Client: Here are my target, a bacterial YlbF family regulator, and my starting nanobody.

Target: METTIEETAVMQKTRELCQAILDQPNMQSVQRRVKTFMGDEKARGQYDDVVSKGQALQQKQQMSVPLSGEEIADFEQHREALLQNPVAREFMDAQEEMHSVQHTIQQYVTKTLELGRLPTEEDLNGGCCGGHSSCGCGH

Nanobody: QVQLQESGGGLVQAGGSLRLSCKASGITSGISVMTWYRQAPGKERELVALILPFGIAYTVDSVKGRFTISRDNVQNTVYLEMNNLKPEDTAVYYCNAVTRYDLFGYWGQGTQVTVSS

Predicted starting complex, target first:
């Protein structure tokens, strides 16, 4: 396809989508919340601690070592305390907002290519219907 | 499971540059934040940089202007460009990925960066 002669409608809409992503009204808020988190030593310390405890649990699972109820409870207690820190909570909300937008865009494109039609909300929210080969759910 | 593999570390003279890579493999769709940490000898592990979707990226003040984090979503790879390296940047650098809702994280094995004066 030559870029100077004619753009397809698909390419024009792709550019419009990309511009809309950049123009999201919450983008500045996300950046502020992440920047605030990066400047808050307590929130970062709590986040780093939870992530380190999660690593310890993950390593035991890799080694097929059973997790104790005490280890799981300790992790969940620290995770809950982190979620009650407003700076950390807003950081995690900001990352979820961005991930959700990205995931939705990816799902629309992926499902359209798989199904050969525009996906419905059930197609998007149900994910793949029970297996890899059936990711073309009902089609 | 997500597997992370760092590469690009090594020995470099002060003022030099290195580019670290962290390639993610496995089921990566649930990962929301990719982070670089480092741990110098005798010190605690510290966060260096993080990146969210859509190029939202930050570095800590001690490396601001020298380090840049970026990602390539096609290759599922996160980079740390390190310029104007100083002896105090000597550390093992670890890549971390966190899932969006349970904070259960995945870590690479680390890559050594040594900056000689």
């Amino acid at each position: 396809m030559e870029t100077t002669i004619e753009e397809t409608a698909v390419m024009q809409k792709t550019r419009e989508l990309c511009q809309a992503i950049l123009d999201q009204p919450n983008m500045q808020s996300v950046q502020r919340r992440v920047k605030t988190f990066m400047g808050d030593e307590k929130a970062r310390g709590q986040y780093d601690d939870v992530v380190s405890k999660g690593q310890a649990l993950q390593q035991k699972q890799q080694m097929s070592v059973p997790l104790s109820g005490e280890e799981i409870a300790d992790f969940e207690q620290h995770r809950e305390a982190l979620l009650q820190n407003p700076v950390a909570r807003e950081f995690m909300d900001a990352q979820e907002e961005m991930h959700s937008v990205q995931h939705t865009i990816q799902q629309y494109v992926t499902k359209t290519l798989e199904l050969g039609r525009l996906p419905t909300e059930e197609d998007l929210n149900g994910g793949c219907c029970g297996g890899h080969s059936s990711c073309g759910c009902g089609h | 499971q997500v597997q992370l593999q760092e590469s690009g570390g090594g020995l470099v003279q002060a003022g030099g540059s290195l580019r670290l890579s962290c390639k993610a493999s496995g089921i990566t769709s649930g990962i929301s934040v990719m982070t670089w940490y480092r741990q110098a000898p005798g010190k605690e592990r510290e966060l260096v940089a993080l990146i969210l979707p859509f190029g939202i990226a930050y570095t800590v003040d001690s490396v601001k202007g020298r380090f840049t984090i970026s990602r390539d979503n096609v290759q599922n790879t996160v980079y740390l460009e390190m310029n104007n390296l100083k002896p105090e940047d000597t550390a093992v650098y670890y890549c971390n990925a966190v899932t969006r809702y349970d904070l259960f994280g995945y870590w690479g094995q680390g890559t050594q960066v040594t900056v000689s004066s």

How does the design sit?

Consultant: It lies across the target's helices. All structures and outcomes here are computed predictions, with no binding measured. Numbering runs sequentially along each chain, not by an antibody scheme.

In CDR2, F54 nestles against the target's I21, M98, V101 and Q102, with P53 and I56 alongside. In CDR3, R100 forms a salt bridge with target E96, while L103 and F104 add hydrophobic packing. CDR1 reaches target Q95 and H99, and framework Y37 hydrogen-bonds to target D48.

Client: What does S32→T + L52→F do?

Consultant: Predicted affinity falls sharply. In CDR1, T32 keeps the hydrogen bond to target Q95. In CDR2, F52 reaches beyond Q95 to target V30, V34, F91 and A94, but the binder's P53 loses target Q102 and its Y58 loses a hydrogen bond to target Q31. The ring may displace its loop, though neither change is tested alone.

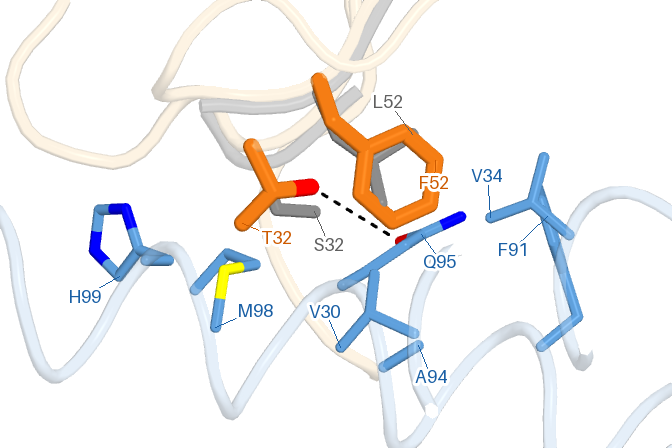
S32→T + L52→F near target V34, F91, Q95 and H99, with old side chains gray, new ones orange and target residues blue. Here and below, any dashes link polar atoms that lie close in one sampled model; the discussion ignores those that don't recur across predictions.

Client: And V33→F + F54→L?

Consultant: This candidate is far inferior by the score. Originally, CDR1's V33 rests on target Q95 and F54 covers a largely hydrophobic patch. The variant has no reliable placement, so its contacts cannot be read.

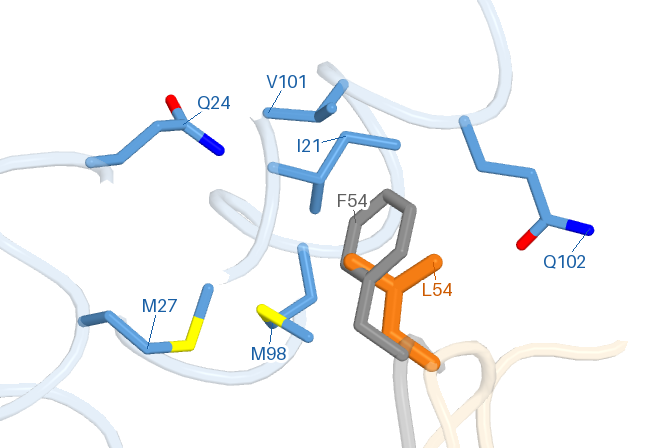
F54→L beside target I21, M98, V101 and Q102.

Client: What about N96→K + G105→D in CDR3?

Consultant: Predicted affinity drops steeply. The old residues only graze target V51 and Q58, respectively, and no dependable pose emerges afterward. New charges may be costly this close to the interface.

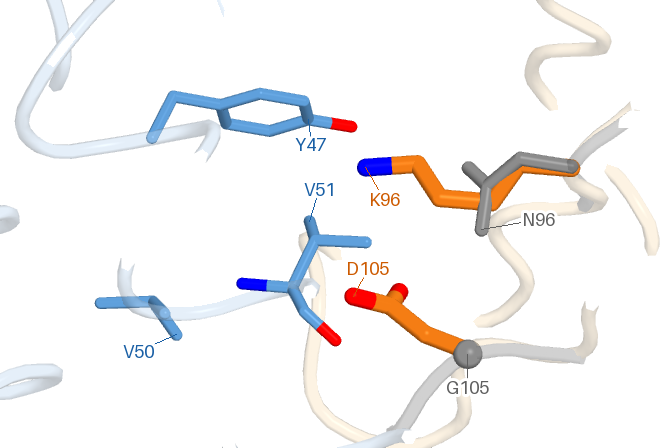
N96→K + G105→D, laid onto the earlier design's pose, near target Y47, V50 and V51.

Client: How does F54→V fare alone?

Consultant: It is far inferior by the score, and its binding position is uncertain. This isolates the binder's F54: short, branched valine probably cannot span the target surface from I21 to Q102 as the ring does.

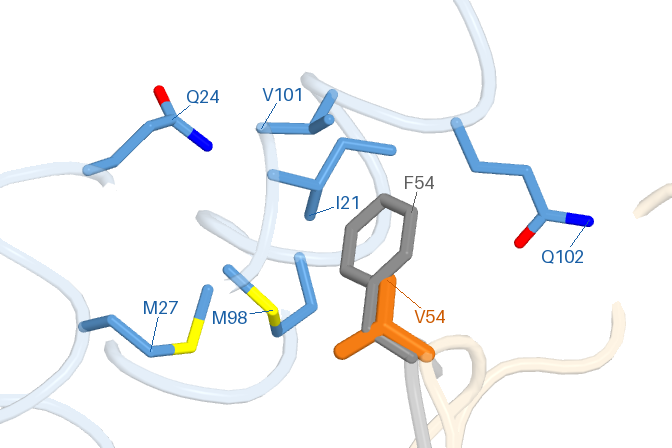
F54→V facing target I21, M98, V101 and Q102.

Client: And V33→L + F54→G?

Consultant: Again predicted affinity falls a long way, with no trustworthy pose. Leucine adds bulk beside target Q95, while glycine removes the ring entirely. Given the valine result, losing the binder's F54 could be explanation enough.

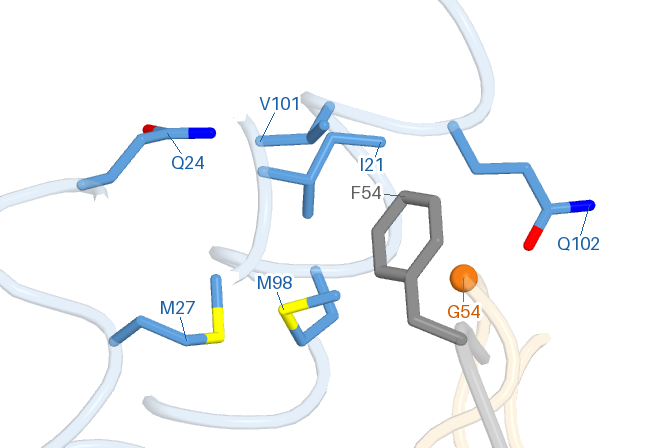
F54→G with target I21, M27, M98 and V101.

Client: What happens with L50→M + V98→T?

Consultant: There is a large fall in predicted affinity. CDR2's L50 lies against target F37, M38 and F91, and CDR3's V98 skims target Y47 and V51. A more flexible chain or an added hydroxyl might suit these nonpolar surfaces poorly, but the variant's placement is too uncertain to tell.

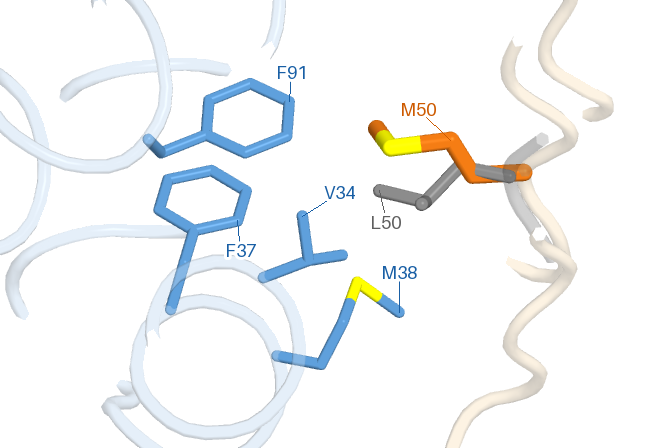
L50→M near target V34, F37, M38 and F91.

Client: And N96→Q + D102→E?

Consultant: By the score, it is far inferior. Both CDR3 side chains lengthen yet still only brush the target, position 96 at V51 and position 102 at F75 and R79. Elsewhere, the binder's S29, R45 and Y58 lose hydrogen bonds, suggesting a wider shift in fit.

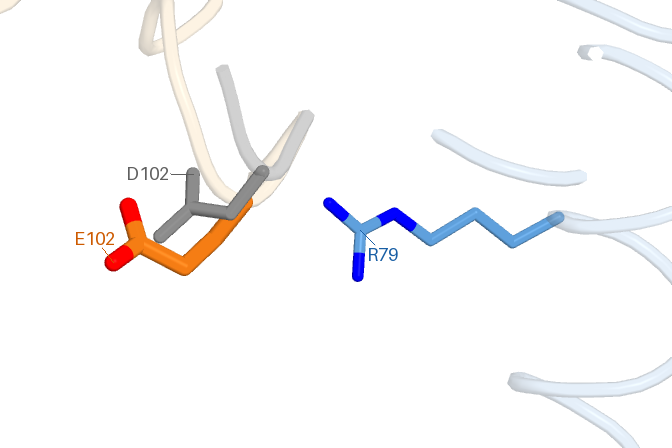
D102→E beside target R79.

Client: What about T99→D + Y101→R?

Consultant: Predicted affinity rises, and this becomes the current lead. The old Y101 grazes target R79, but neither new CDR3 residue holds a steady contact. The binder's L52 gains packing against target V34. The contacts don't really explain the gain; an effect on loop shape is possible.

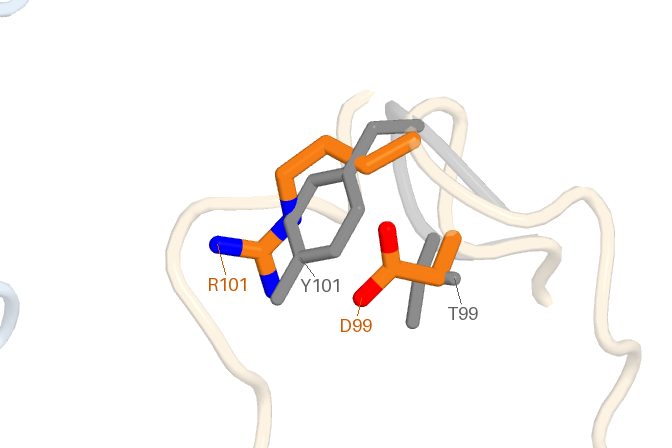
T99→D + Y101→R, with no target residue close enough to draw.

Client: On that lead, what does V98→Y do?

Consultant: It is inferior by the score. In the lead, valine sits against target Y47 and V51; tyrosine leaves both for target Q95. The small side chain probably fits a space the ring cannot.

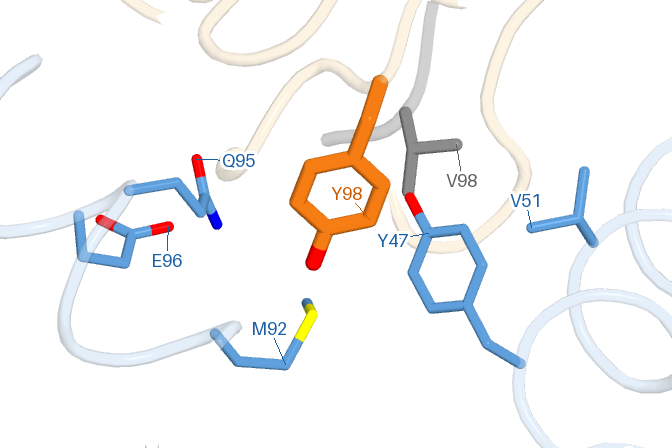
V98→Y among target Y47, V51 and Q95.

Client: And V33→F by itself?

Consultant: Predicted affinity falls. Phenylalanine keeps valine's contact with target Q95 and adds target Y47, so lost contacts are no explanation. Crowding may outweigh the extra packing.

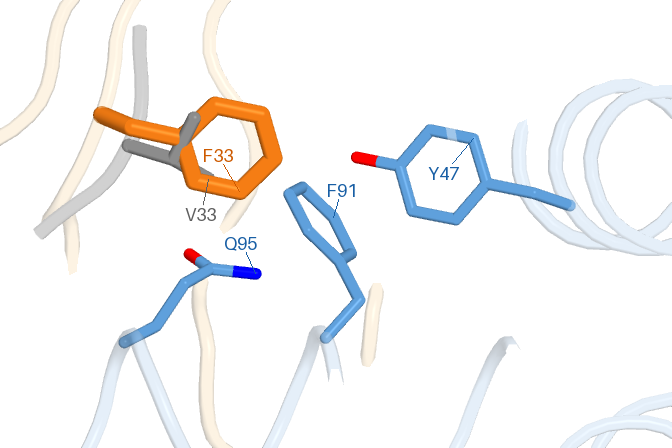
V33→F near target Y47, F91 and Q95.

Client: How about G30→P in CDR1?

Consultant: The score puts it below the current lead. Glycine has no stable contact, whereas proline touches target Q102 and hydrogen-bonds through its backbone to target H99. However, the binder's S29 loses its own bond to H99, and its L52 and R100 lose packing on target V34 and E96. A stiffer loop may disturb the surrounding fit.

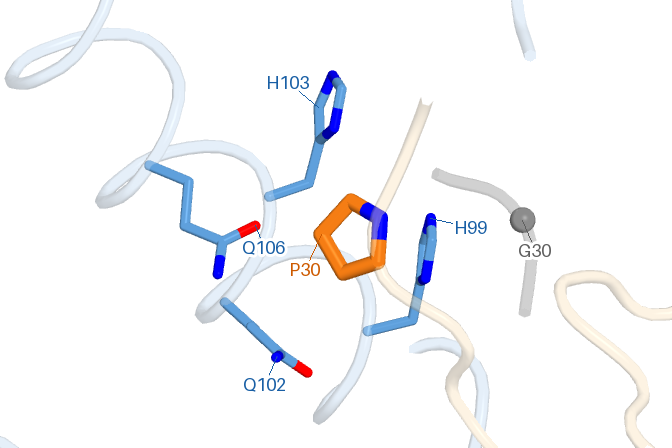
G30→P near target H99 and Q102, with the old binder laid onto the new pose.

Client: And F54→S + L103→W?

Consultant: Predicted affinity falls heavily. Of the ring's partners, serine retains only target M98, which the binder's P53 now loses. Tryptophan keeps target M92 but trades R79, L82 and L83 for Y47 and F91. The result fits the other F54 replacements, although tryptophan may contribute.

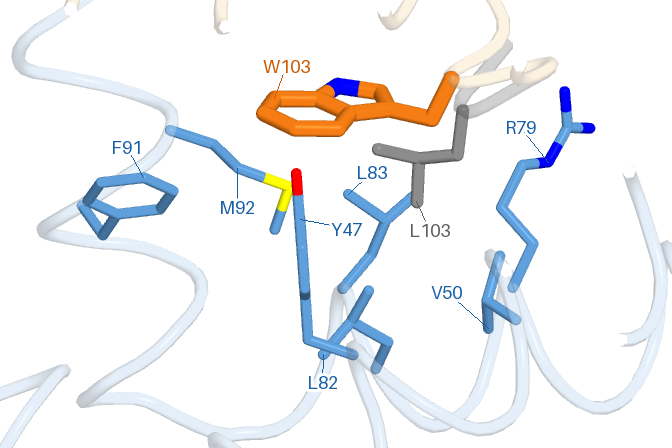
L103→W among target Y47, R79, L82, F91 and M92.

Client: What does Y58→E do in CDR2?

Consultant: It is superior by the score and joins the current lead. Glutamate gives up tyrosine's hydrogen bond to the target's Q31 backbone but still lies along target V34, K35 and M38. Its negative charge plausibly complements that lysine, though no salt bridge appears.

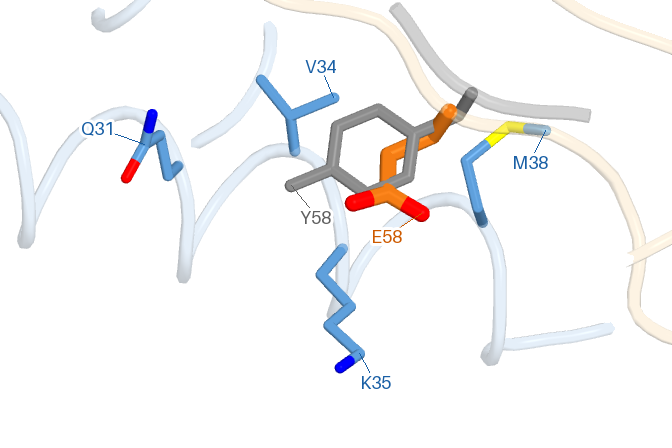
Y58→E alongside target Q31, V34, K35 and M38.

Client: And L50→V + F104→L?

Consultant: Predicted affinity rises, so both changes carry forward. V50 keeps target M38 while releasing F37 and F91, and L104 retains the ring's contacts with target G54, Q58 and F75. Elsewhere, the binder's F54 gains target M27, V60 reaches target R44, and the G105 backbone hydrogen-bonds to target Q58, although S32 loses its bond to target Q95. Smaller side chains may let the surfaces settle together, but neither change can take sole credit.

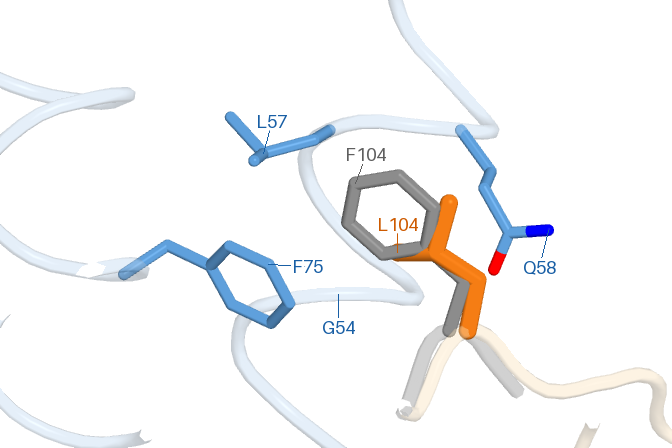
F104→L beside target G54, L57, Q58 and F75.

Client: What about L52→V + G105→L?

Consultant: That candidate is far inferior by the score. V52 holds target Q95 but loses V34. L105 keeps the backbone bond to target Q58 and touches target V51, which the binder's V98 loses. The backbone bond from binder D102 to target R79 also disappears. Either lost reach in CDR2 or crowding in CDR3 could be responsible.

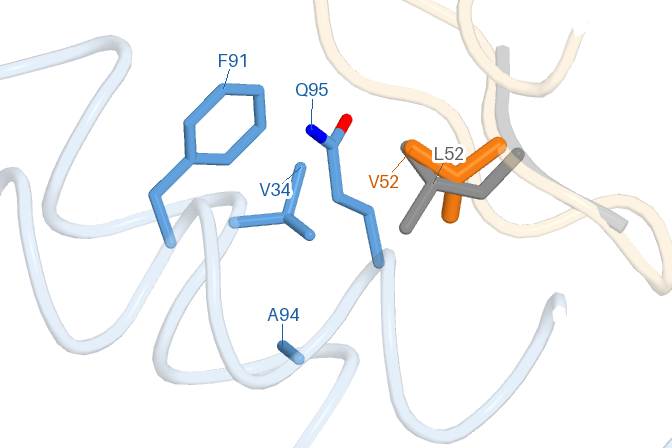
L52→V near target V34, F91, A94 and Q95.

Client: And T59→Q + G105→N?

Consultant: Predicted affinity is essentially unchanged, so the current lead stays. Binder position 59 only brushes target M38 either way. N105 keeps the bond to target Q58, packs against target V51 and hydrogen-bonds to its backbone. Meanwhile the binder's F54, V98 and L104 lose target M27, V51 and G54, respectively, so gains and losses may cancel.

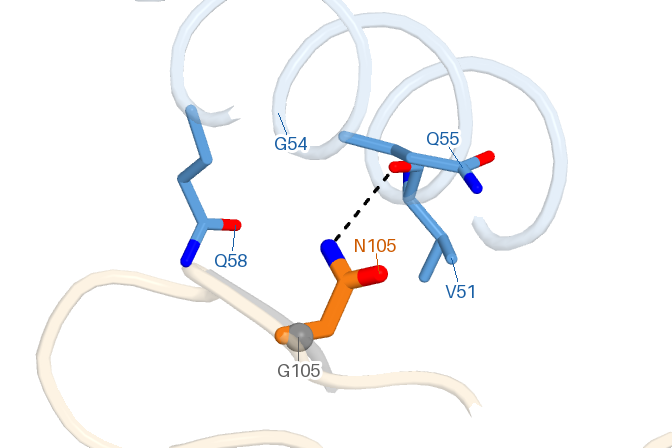
G105→N near target V51, G54, Q55 and Q58.

Client: Which design comes out best overall?

Consultant: The one carrying L50→V + Y58→E + T99→D + Y101→R + F104→L. It is far superior to the start by the score, with a confidently predicted interface.

Sequence: QVQLQESGGGLVQAGGSLRLSCKASGITSGISVMTWYRQAPGKERELVAVILPFGIAETVDSVKGRFTISRDNVQNTVYLEMNNLKPEDTAVYYCNAVDRRDLLGYWGQGTQVTVSS

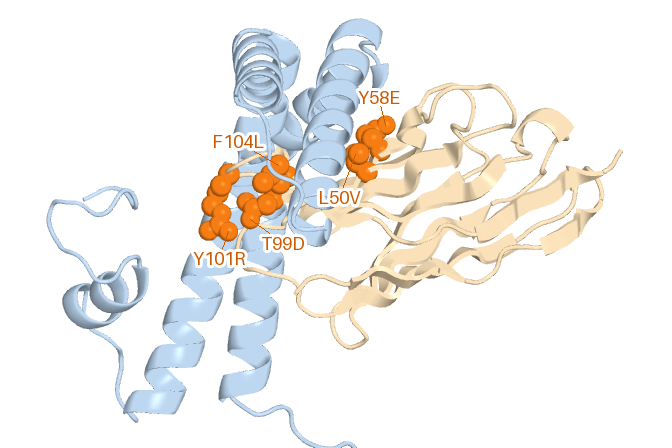
The whole final complex, with the target pale blue, the binder pale orange and side chains that differ from the start as orange spheres.

Client: So what does this target want from a binder?

Consultant: The predictions favor a hydrophobic CDR2 anchor: phenylalanine at 54 against target I21, M27, M98 and V101, flanked by P53 and I56, with leucine at 52 bridging target V34 and Q95. They prefer glutamate to tyrosine at 58, beside target K35.

In CDR3, the best model keeps R100 paired with target E96, and L103 against target V50, R79 and M92. The framework contributes Y37 at target D48 and W107 at target V51 and Q55. The binder's compact V50 and L104 are favored as a pair, as are its D99 and R101.

The predictions argue against shrinking binder position 54, putting aromatic rings at 33 or 98, or placing proline at 30. Extra contacts alone do not ensure higher predicted affinity, particularly when established ones are lost.